# Design review: a nanobody against a PaaI family thioesterase

The target is a PaaI family thioesterase from a Syntrophomonadaceae bacterium, and the binder is a nanobody of 123 residues. Both are numbered sequentially along the chain shown.

Target sequence: MEKQPVARDCFICGWNNEISMKADYYNDVEAGQVFTEVTIPSYGDGWPGIAHGGIVAALLDETSYRSIWLDGNYQRVMATAEMDVRFLRPTPTGQTLKAVGWTVEMDDVQAQVIAEIRLLDGTVTARCKGLLLKPSEAFLEKCNYEAEISVWKVRED

Starting nanobody sequence: QVQLVESGGGLAKPGGSLRLSCVATGTDGWIYSMGWYRQAPGKDRELVAEIIMLTLPRYADSVKGRFTISRDDAKNAVYLQMSDLKSEDTAVYYCNIRVRDTRSWSPDLDSYWGQGTRVTVSS

Predicted complex (target, then binder):
Amino acid sequence: MEKQPVARDCFICGWNNEISMKADYYNDVEAGQVFTEVTIPSYGDGWPGIAHGGIVAALLDETSYRSIWLDGNYQRVMATAEMDVRFLRPTPTGQTLKAVGWTVEMDDVQAQVIAEIRLLDGTVTARCKGLLLKPSEAFLEKCNYEAEISVWKVRED
Amino acid sequence: QVQLVESGGGLAKPGGSLRLSCVATGTDGWIYSMGWYRQAPGKDRELVAEIIMLTLPRYADSVKGRFTISRDDAKNAVYLQMSDLKSEDTAVYYCNIRVRDTRSWSPDLDSYWGQGTRVTVSS
Repeated sequence: MEKQPVARDCFICGWNNEISMKADYYNDVEAGQVFTEVTIPSYGDGWPGIAHGGIVAALLDETSYRSIWLDGNYQRVMATAEMDVRFLRPTPTGQTLKAVGWTVEMDDVQAQVIAEIRLLDGTVTARCKGLLLKPSEAFLEKCNYEAEISVWKVRED
Repeated sequence: QVQLVESGGGLAKPGGSLRLSCVATGTDGWIYSMGWYRQAPGKDRELVAEIIMLTLPRYADSVKGRFTISRDDAKNAVYLQMSDLKSEDTAVYYCNIRVRDTRSWSPDLDSYWGQGTRVTVSS
């Protein structure tokens, strides 16, 4: 399975962020899904040993978003406009989780995406449905998008 | 009810060309992939070419450089331009689509197949 590139400073995947979860994402083109196996560190706690709901949502946002790259077009850019998060069970910190994402539908200007966080036994602890929209050219220029993606790389380990 | 209508098969000489077409109707979801498989007599069905999502074409090694797949999302159609045909390309070619239900939280892809169109390459 192909490994996706990671951004520089992203809290979920960033290669140059000391507090990043450093999630590595893989394309399962046959299943039409992206996935990662990742641990939320204890500094992501809300209640002791339980991930803060906002941290859970951040992992879901990243995982669902990355599903739009399953065709290998990493130049495709969108921004999360809406996210509906459902917290089904506590998501633990300090243990390996599986996050899985997939695209429900997509065209040139929008995508609907879903992600789940699972314990290794398959229990779903949280899920989201997100709406992604293509940002304006002005927004991309303000963010210096071209320079940002130029430093993205596949993490080696 | 999903239906796949295939056309463009037939008889060709070695070095010749054919263009397969497939139009999907009745889909109640998002078409994740469209493509072509083939089955020669006595052999298993094999992937020839497919387009994943909007841009990613994938080809069997045996057809790379000779076949080109394209997709028209507005028409829910997929096309296979076959060039430099060889006798080993003789097979029944099946259109395939994989569809995701936009109303559920399920990751499942539903697969649909055409009836097949015969391609014969002989001198």

Every structure and every verdict on binding below was computed, and none was measured.

The site on the target combined strand residues, chiefly Trp102 to Met106, Ile114 and Arg127 to Lys129, with loops around Val29 to Ala31 and Leu70 to Arg76. It offered greasy patches, exposed backbone and several acidic side chains, among them Glu30, Asp71 and Glu105.

All three binder loops took part. In CDR1, Trp30 lay against target Thr103, Val104 and Glu105, while the Tyr32 side chain hydrogen-bonded to the backbone of Val29. In CDR2, Ile52 and Met53 supplied hydrophobic contact, the Thr55 side chain hydrogen-bonded to Asp71, and Glu50 sat uncomfortably near Glu30, a like charge. In CDR3, Arg98 and Arg100 reached target backbone through their side chains, and Trp105 covered Ile114 and the Arg127 to Lys129 stretch.

Each candidate is compared with the parent sequence, meaning the best design reached by that point.

## 1. Thr102→Lys

This candidate carried one CDR3 substitution, Thr102→Lys. All told, the Thr102→Lys variant was predicted to bind the target more strongly, and it became the parent sequence. Thr102 had rested against target Val104 and Glu105. Lys102 kept the contact with Val104 and formed a salt bridge with Glu105. The likely reason is charge: a positive side chain suits an acidic neighbor better than a neutral one does.

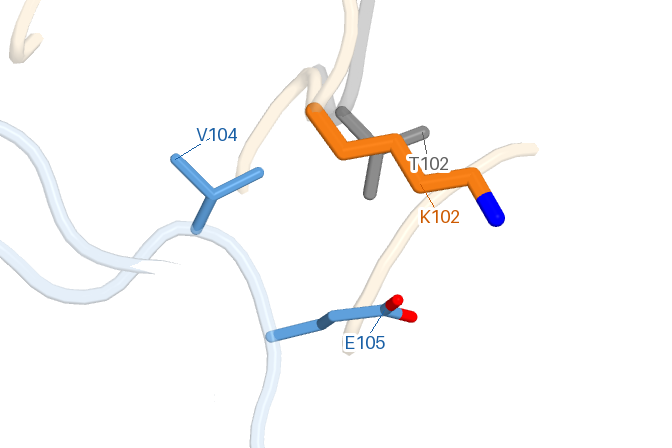
Close-up of Thr102→Lys near target Val104 and Glu105, with the old side chain in gray, the new one in orange and the target's residues in blue. In every panel, a dashed line is a polar contact in that particular model; the text counts only contacts that most of the models share.

## 2. Lys102→Ile and Trp105→Tyr

Two CDR3 substitutions came together, Lys102→Ile and Trp105→Tyr. With both installed, the binder was expected to prove inferior, so the parent sequence stood. Ile102 still met target Val104 but lost the salt bridge with Glu105. Tyr105 kept Ile114 and Arg127 but no longer reached Cys128 or Lys129. Lost charge pairing and a smaller aromatic ring probably both contributed, though the pair cannot be separated.

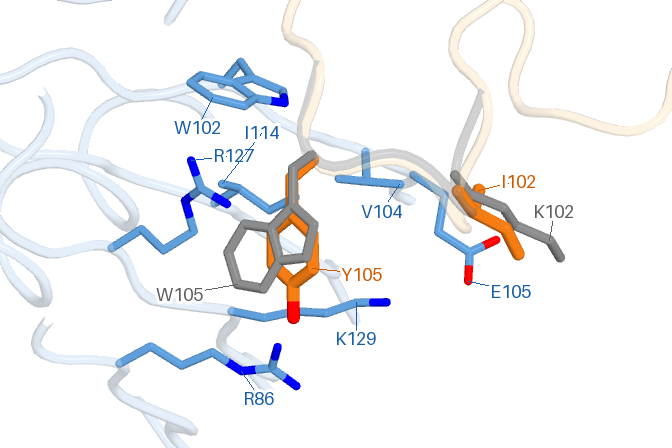
Close-up of Lys102→Ile and Trp105→Tyr, with target residues including Val104, Glu105, Ile114, Arg127 and Lys129.

## 3. Tyr32→Lys, Ile52→Leu and Leu54→Val

This candidate combined Tyr32→Lys in CDR1 with Ile52→Leu and Leu54→Val in CDR2. The predicted outcome of the three was to destabilize the complex with the target severely, and the parent sequence was kept. In the parent, the Tyr32 side chain hydrogen-bonded to the backbone of Val29 and the ring lay on Gly32; Ile52 covered Val29, and Leu54 made only light contact near Asp71 and Met106. The model found no dependable placement for the variant, so it has no new contacts to compare. Replacing an aromatic ring with a charged chain was the most drastic change, but blame cannot be assigned within the group.

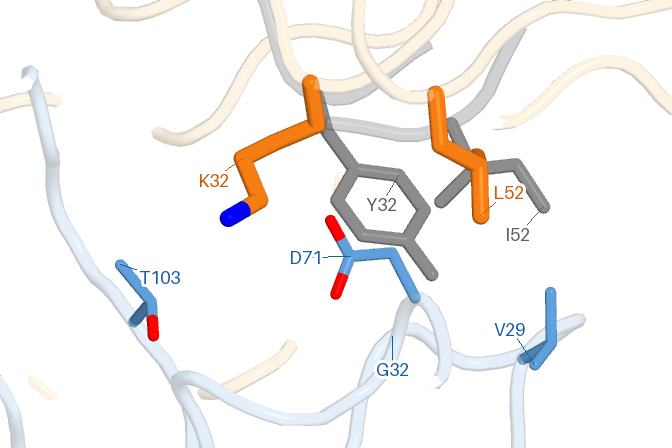
Tyr32→Lys and Ile52→Leu laid onto the earlier design's pose, near target Val29, Gly32, Asp71 and Thr103.

## 4. Met53→Ile

A single CDR2 substitution, Met53→Ile, was made. Modeling suggested that, upon this change, the binder lost much of its affinity for the target, and the parent sequence was retained. Met53 had nestled among target Ile68, Leu70, Asp71 and Met106. With isoleucine, the predicted binding arrangement was no longer reliable. Both side chains are hydrophobic, and the parent's contacts do not explain so large a drop.

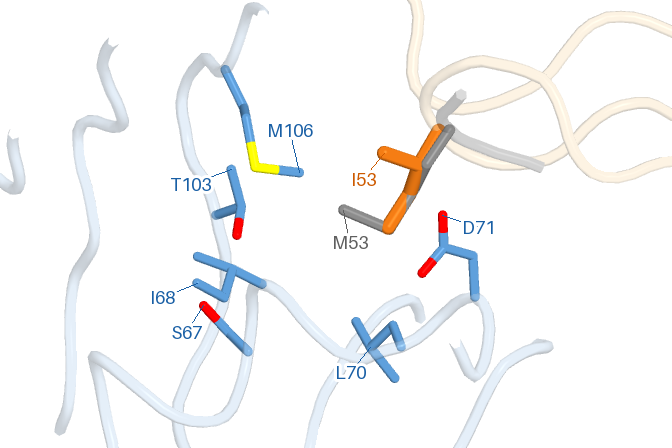
Close-up of Met53→Ile, with target residues including Ile68, Leu70, Asp71 and Met106.

## 5. Trp30→Lys

The substitution here was Trp30→Lys in CDR1. All told, the Trp30→Lys variant was predicted to bind the target more weakly, and the parent sequence was unchanged. Trp30 had spread over target Thr103, Val104, Glu105 and Met106, with its side chain hydrogen-bonded to the backbone of Met106. Lys30 held only Glu105, although binder Tyr32 gained contact with Leu70. The inference is that one favorable charge did not repay the lost hydrophobic surface.

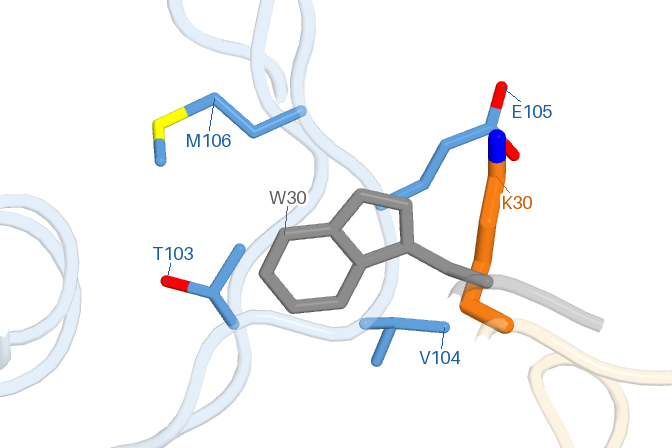
Close-up of Trp30→Lys near target Thr103, Val104, Glu105 and Met106.

## 6. Tyr32→His, Arg98→Gly and Ser104→Phe

This candidate joined Tyr32→His in CDR1 to Arg98→Gly and Ser104→Phe in CDR3. With all three installed, the binder was expected to prove far inferior, and none was carried forward. The parent's Tyr32 and Arg98 side chains had hydrogen-bonded to the target backbone at Val29 and Glu30 respectively, while Ser104 only grazed Ile114. No trustworthy complex emerged for the variant. Glycine has no side chain with which to replace arginine's hydrogen bond, a plausible part of the loss, but the three effects remain entangled.

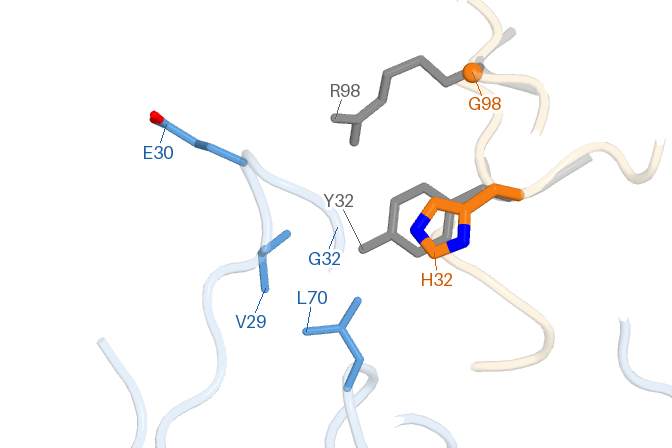
Close-up of Tyr32→His and Arg98→Gly near target Val29, Glu30, Gly32 and Leu70.

## 7. Met53→Trp, Arg100→Ile and Trp105→Gln

Met53→Trp in CDR2 was combined with Arg100→Ile and Trp105→Gln in CDR3. The predicted outcome of this trio was to destabilize the complex with the target by a large margin, so the parent sequence remained. Arg100 had used its side chain to hydrogen-bond to the backbone of Gly32 and Thr103 while lying against Trp102 and Val104. Trp105 had covered Ile114 and Arg127 to Lys129. The variant's position on the target could not be resolved. Isoleucine cannot make arginine's hydrogen bonds, and glutamine lacks tryptophan's aromatic surface; either loss may have mattered.

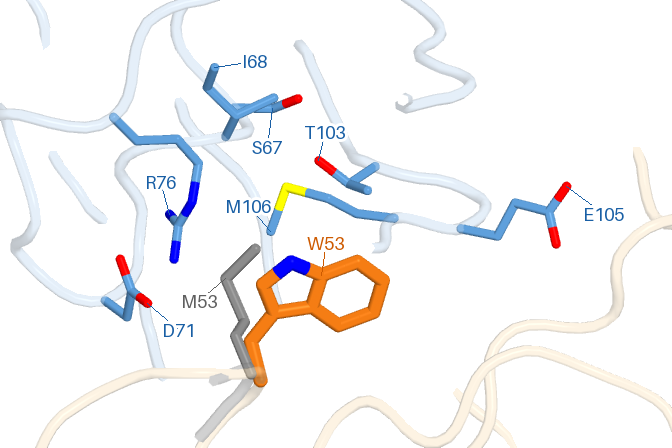
Met53→Trp laid onto the earlier design's pose, with target residues including Ile68, Asp71, Arg76 and Met106.

## 8. Leu109→Lys

The sole substitution was Leu109→Lys, late in CDR3. Modeling suggested that, upon this change, the binder lost a great deal of affinity for the target, and the parent sequence stayed in place. Leu109 had made only slight contact with target Glu30, Ala31 and Gly32, and the lysine version gave no clear interface. The nearby Glu30 might seem to welcome a positive charge, so the loss of hydrophobic character is the likelier reason.

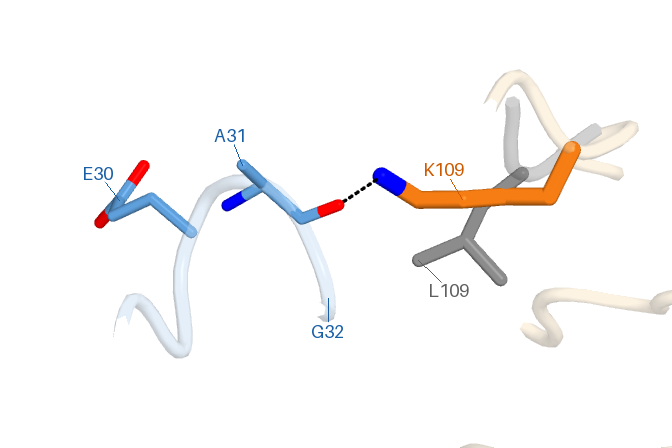
Close-up of Leu109→Lys near target Glu30, Ala31 and Gly32.

## 9. Met53→Ile, Leu54→Gln and Thr55→Ser

Three neighboring CDR2 substitutions were made: Met53→Ile, Leu54→Gln and Thr55→Ser. All told, this variant was predicted to bind the target more strongly, and all three entered the parent sequence. Ile53 kept target Asp71 and Met106 but gave up Ile68 and Leu70. Gln54 and Ser55 each gained a backbone hydrogen bond to Asp71, and the Ser55 side chain made another. The added polar contacts probably helped. Because Met53→Ile alone had fared badly, its effect appears to depend on its neighbors.

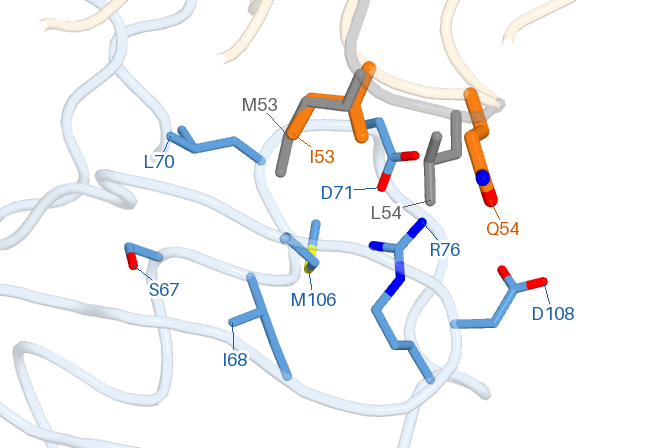
Close-up of Met53→Ile and Leu54→Gln, with target residues including Leu70, Asp71, Arg76 and Met106.

## 10. Leu109→Gln

Leu109→Gln was tried in CDR3. With Leu109→Gln installed, the binder was expected to prove inferior, and the parent sequence kept its leucine. Both side chains made the same faint contacts with target Glu30, Ala31 and Gly32, so contacts alone do not explain the decline. As with lysine, a polar group replaced a hydrophobic one, which may be the cause.

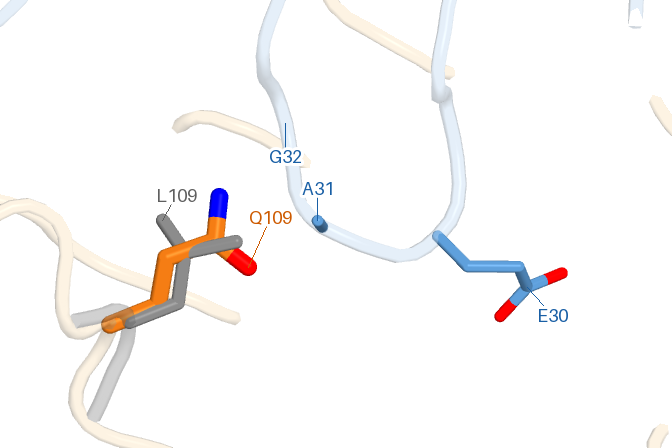
Close-up of Leu109→Gln near target Glu30, Ala31 and Gly32.

## 11. Trp30→Leu and Ser55→Tyr

This candidate paired Trp30→Leu in CDR1 with Ser55→Tyr in CDR2. The predicted outcome of the pair was to stabilize the complex with the target, and both changes were carried forward. Leu30 touched less of the target than Trp30, keeping Thr103, but formed a backbone-to-backbone hydrogen bond with Val104. Tyr55 retained its backbone hydrogen bond to Asp71, lost the one from the side chain, and added contact with Asn73. Binder Tyr32 also reached Leu70. Leucine kept position 30 hydrophobic, which may have helped, but the gain belongs to the pair.

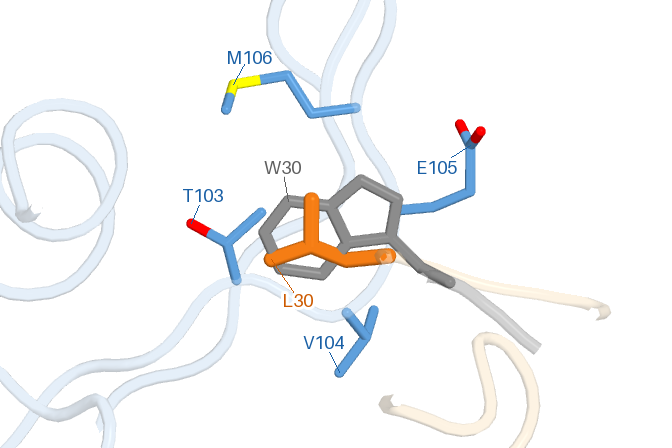
Close-up of Trp30→Leu near target Thr103, Val104, Glu105 and Met106.

## 12. Ser104→Thr

The change was Ser104→Thr in CDR3. Modeling suggested that, upon Ser104→Thr, the binder retained about the same affinity for the target, and the parent sequence was left with serine. Ser104 had only brushed target Val104, Ile114 and Lys129; Thr104 still brushed the first two. A small, similar side chain at a lightly used position would be expected to change little.

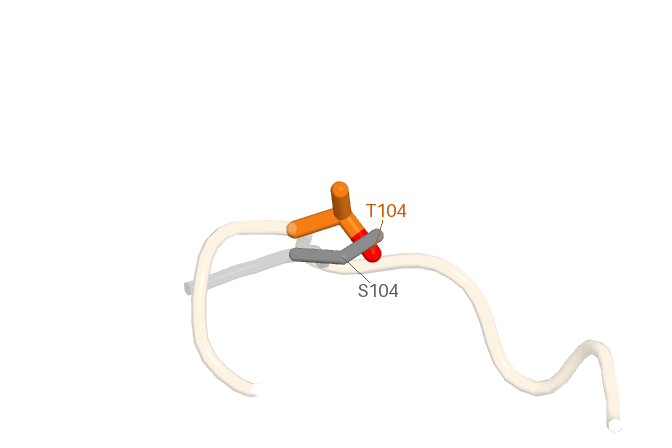
Close-up of Ser104→Thr, where no target residue is close enough to be drawn.

## 13. Tyr55→Ser and Pro57→Lys

Two CDR2 substitutions were combined, Tyr55→Ser and Pro57→Lys. All told, this variant was predicted to bind the target more strongly, and both substitutions joined the parent sequence. Ser55 restored the side-chain hydrogen bond to target Asp71 and kept the backbone one, at the cost of contact with Asn73. Neither Pro57 nor Lys57 held a lasting target contact, and binder Arg58 no longer lay against Val29. The recovered polar contact may have helped, but the contribution of Lys57 is unexplained.

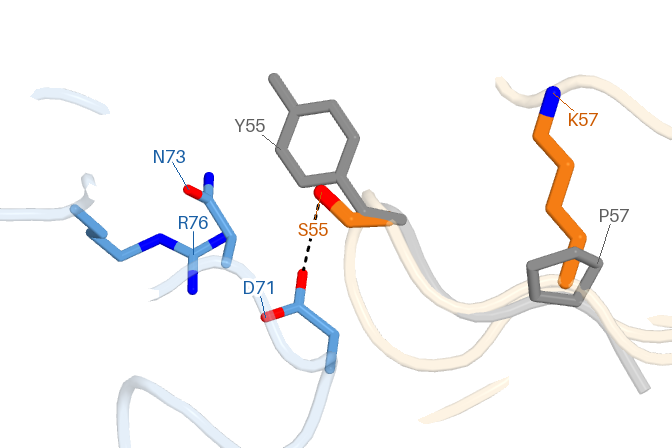
Close-up of Tyr55→Ser and Pro57→Lys near target Asp71, Asn73 and Arg76.

## 14. Leu30→Val, Ser55→Ile and Arg98→Lys

One substitution fell in each loop: Leu30→Val, Ser55→Ile and Arg98→Lys. With all three installed, the binder was expected to prove far inferior, and the parent sequence was preserved. Ser55 had met target Asp71 through both backbone and side chain, and the Arg98 side chain had hydrogen-bonded to the backbone of Glu30. No dependable interface was predicted for the variant. Isoleucine cannot supply serine's side-chain hydrogen bond, a possible factor, though no single change can be held responsible.

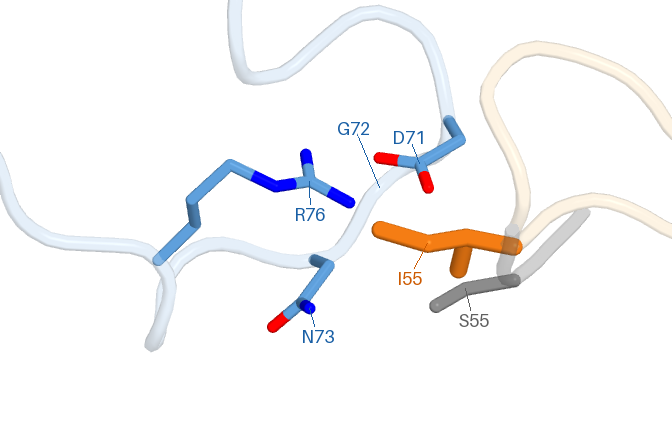
Ser55→Ile laid onto the earlier design's pose, near target Asp71, Gly72, Asn73 and Arg76.

## 15. Ile52→Arg and Asp101→Val

Ile52→Arg in CDR2 was paired with Asp101→Val in CDR3. The predicted outcome of the pair was to destabilize the complex with the target strongly, so neither was adopted. Ile52 had covered target Val29, whereas Asp101 had barely met Val104. The variant could not be placed with any certainty. Putting a charged side chain where a hydrophobic one faced valine is a plausible cause, but Asp101→Val was not tested apart.

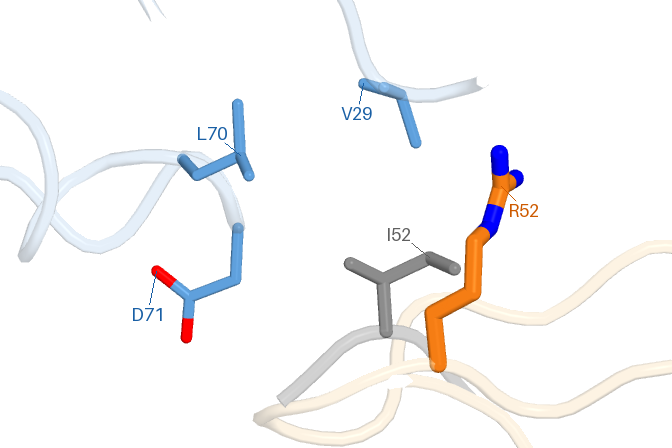
Close-up of Ile52→Arg near target Val29, Leu70 and Asp71.

## 16. Ile53→Ala, Ser55→Ile and Leu56→Phe

This candidate held three CDR2 substitutions: Ile53→Ala, Ser55→Ile and Leu56→Phe. Modeling suggested that, upon these changes, the binder lost most of its advantage in affinity for the target, and the parent sequence held. Ile53 had contacted target Asp71 and Met106. Leu56 had lain against Val29 and Asp71, with a backbone-to-backbone hydrogen bond to the latter. The new complex was too uncertain to interpret. Alanine offers less hydrophobic surface and isoleucine no side-chain hydrogen bond, so several losses may have combined.

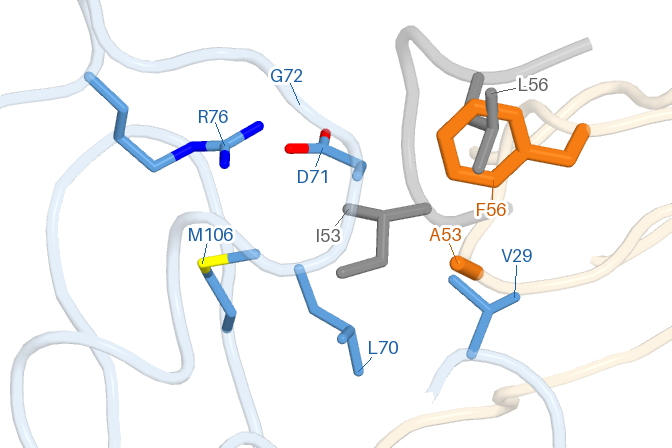
Close-up of Ile53→Ala and Leu56→Phe, with target residues including Val29, Leu70, Asp71 and Met106.

## 17. Ile53→Asn and Leu109→Glu

Ile53→Asn in CDR2 accompanied Leu109→Glu in CDR3. All told, this variant was predicted to bind the target far more weakly, and the parent sequence was kept. Ile53 had touched target Asp71 and Met106, and Leu109 had lightly met Glu30, Ala31 and Gly32. The prediction gave no clear picture of how the variant would sit. Both changes replaced hydrophobic side chains with polar ones, and Glu109 would also bring negative charge toward Glu30. Their separate shares are unknown.

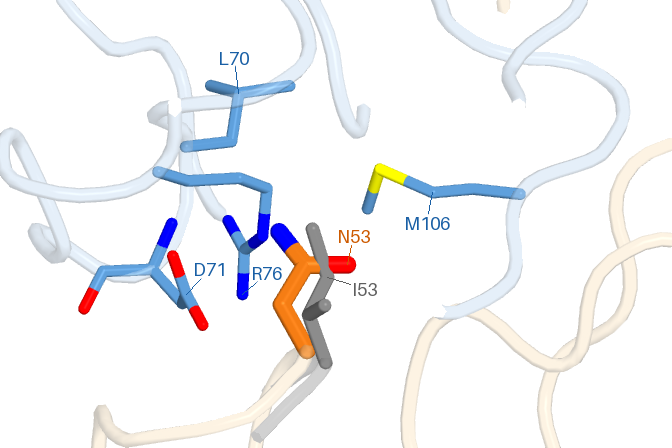
Ile53→Asn laid onto the earlier design's pose, near target Leu70, Asp71, Arg76 and Met106.

## The final design

The best design was the parent sequence from candidate 13. It differed from the start by Trp30→Leu, Met53→Ile, Leu54→Gln, Thr55→Ser, Pro57→Lys and Thr102→Lys, and was predicted to bind far more strongly than the starting nanobody.

Final nanobody sequence: QVQLVESGGGLAKPGGSLRLSCVATGTDGLIYSMGWYRQAPGKDRELVAEIIIQSLKRYADSVKGRFTISRDDAKNAVYLQMSDLKSEDTAVYYCNIRVRDKRSWSPDLDSYWGQGTRVTVSS

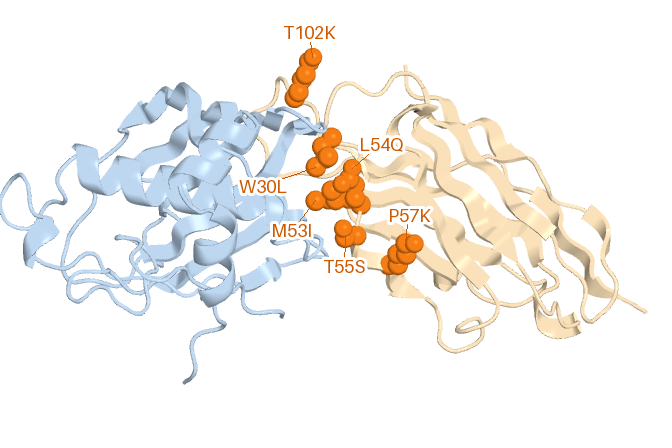
The whole final complex, with the target in pale blue, the binder in pale orange and the side chains that differ from the start as orange spheres.

## What this target wants from a binder

The predictions favored a polar CDR2 tip facing target Asp71. Ser55 met it through both backbone and side chain, and Gln54 added a backbone hydrogen bond there and another hydrogen bond to Arg76. Tyr55 was tolerated in one pairing, while Ile55 appeared only in two groups that failed badly.

Around that tip, hydrophobic residues were favored. Ile52 and Leu56 covered Val29, and every replacement tried there failed, though always in company. Position 53 needs care: isoleucine failed alone but succeeded beside Gln54 and Ser55, while tryptophan, alanine and asparagine sank with their partners. At position 30, tryptophan and leucine both served and lysine was worse; valine remains unresolved.

In CDR3, a positive charge at 102 suited Glu105. Arg98 and Arg100 are best kept for their side-chain hydrogen bonds to target backbone, as is the broad aromatic Trp105, although their replacements were tested only in groups. The same caution applies to Tyr32 in CDR1. Leu109 should stay hydrophobic: lysine and glutamine each hurt on their own, despite its slight contact.

What to avoid, then, is polar or charged substitution at the hydrophobic positions and loss of the side chains that reach target backbone. Glu50, still close to the like-charged Glu30, was never varied and remains an open question.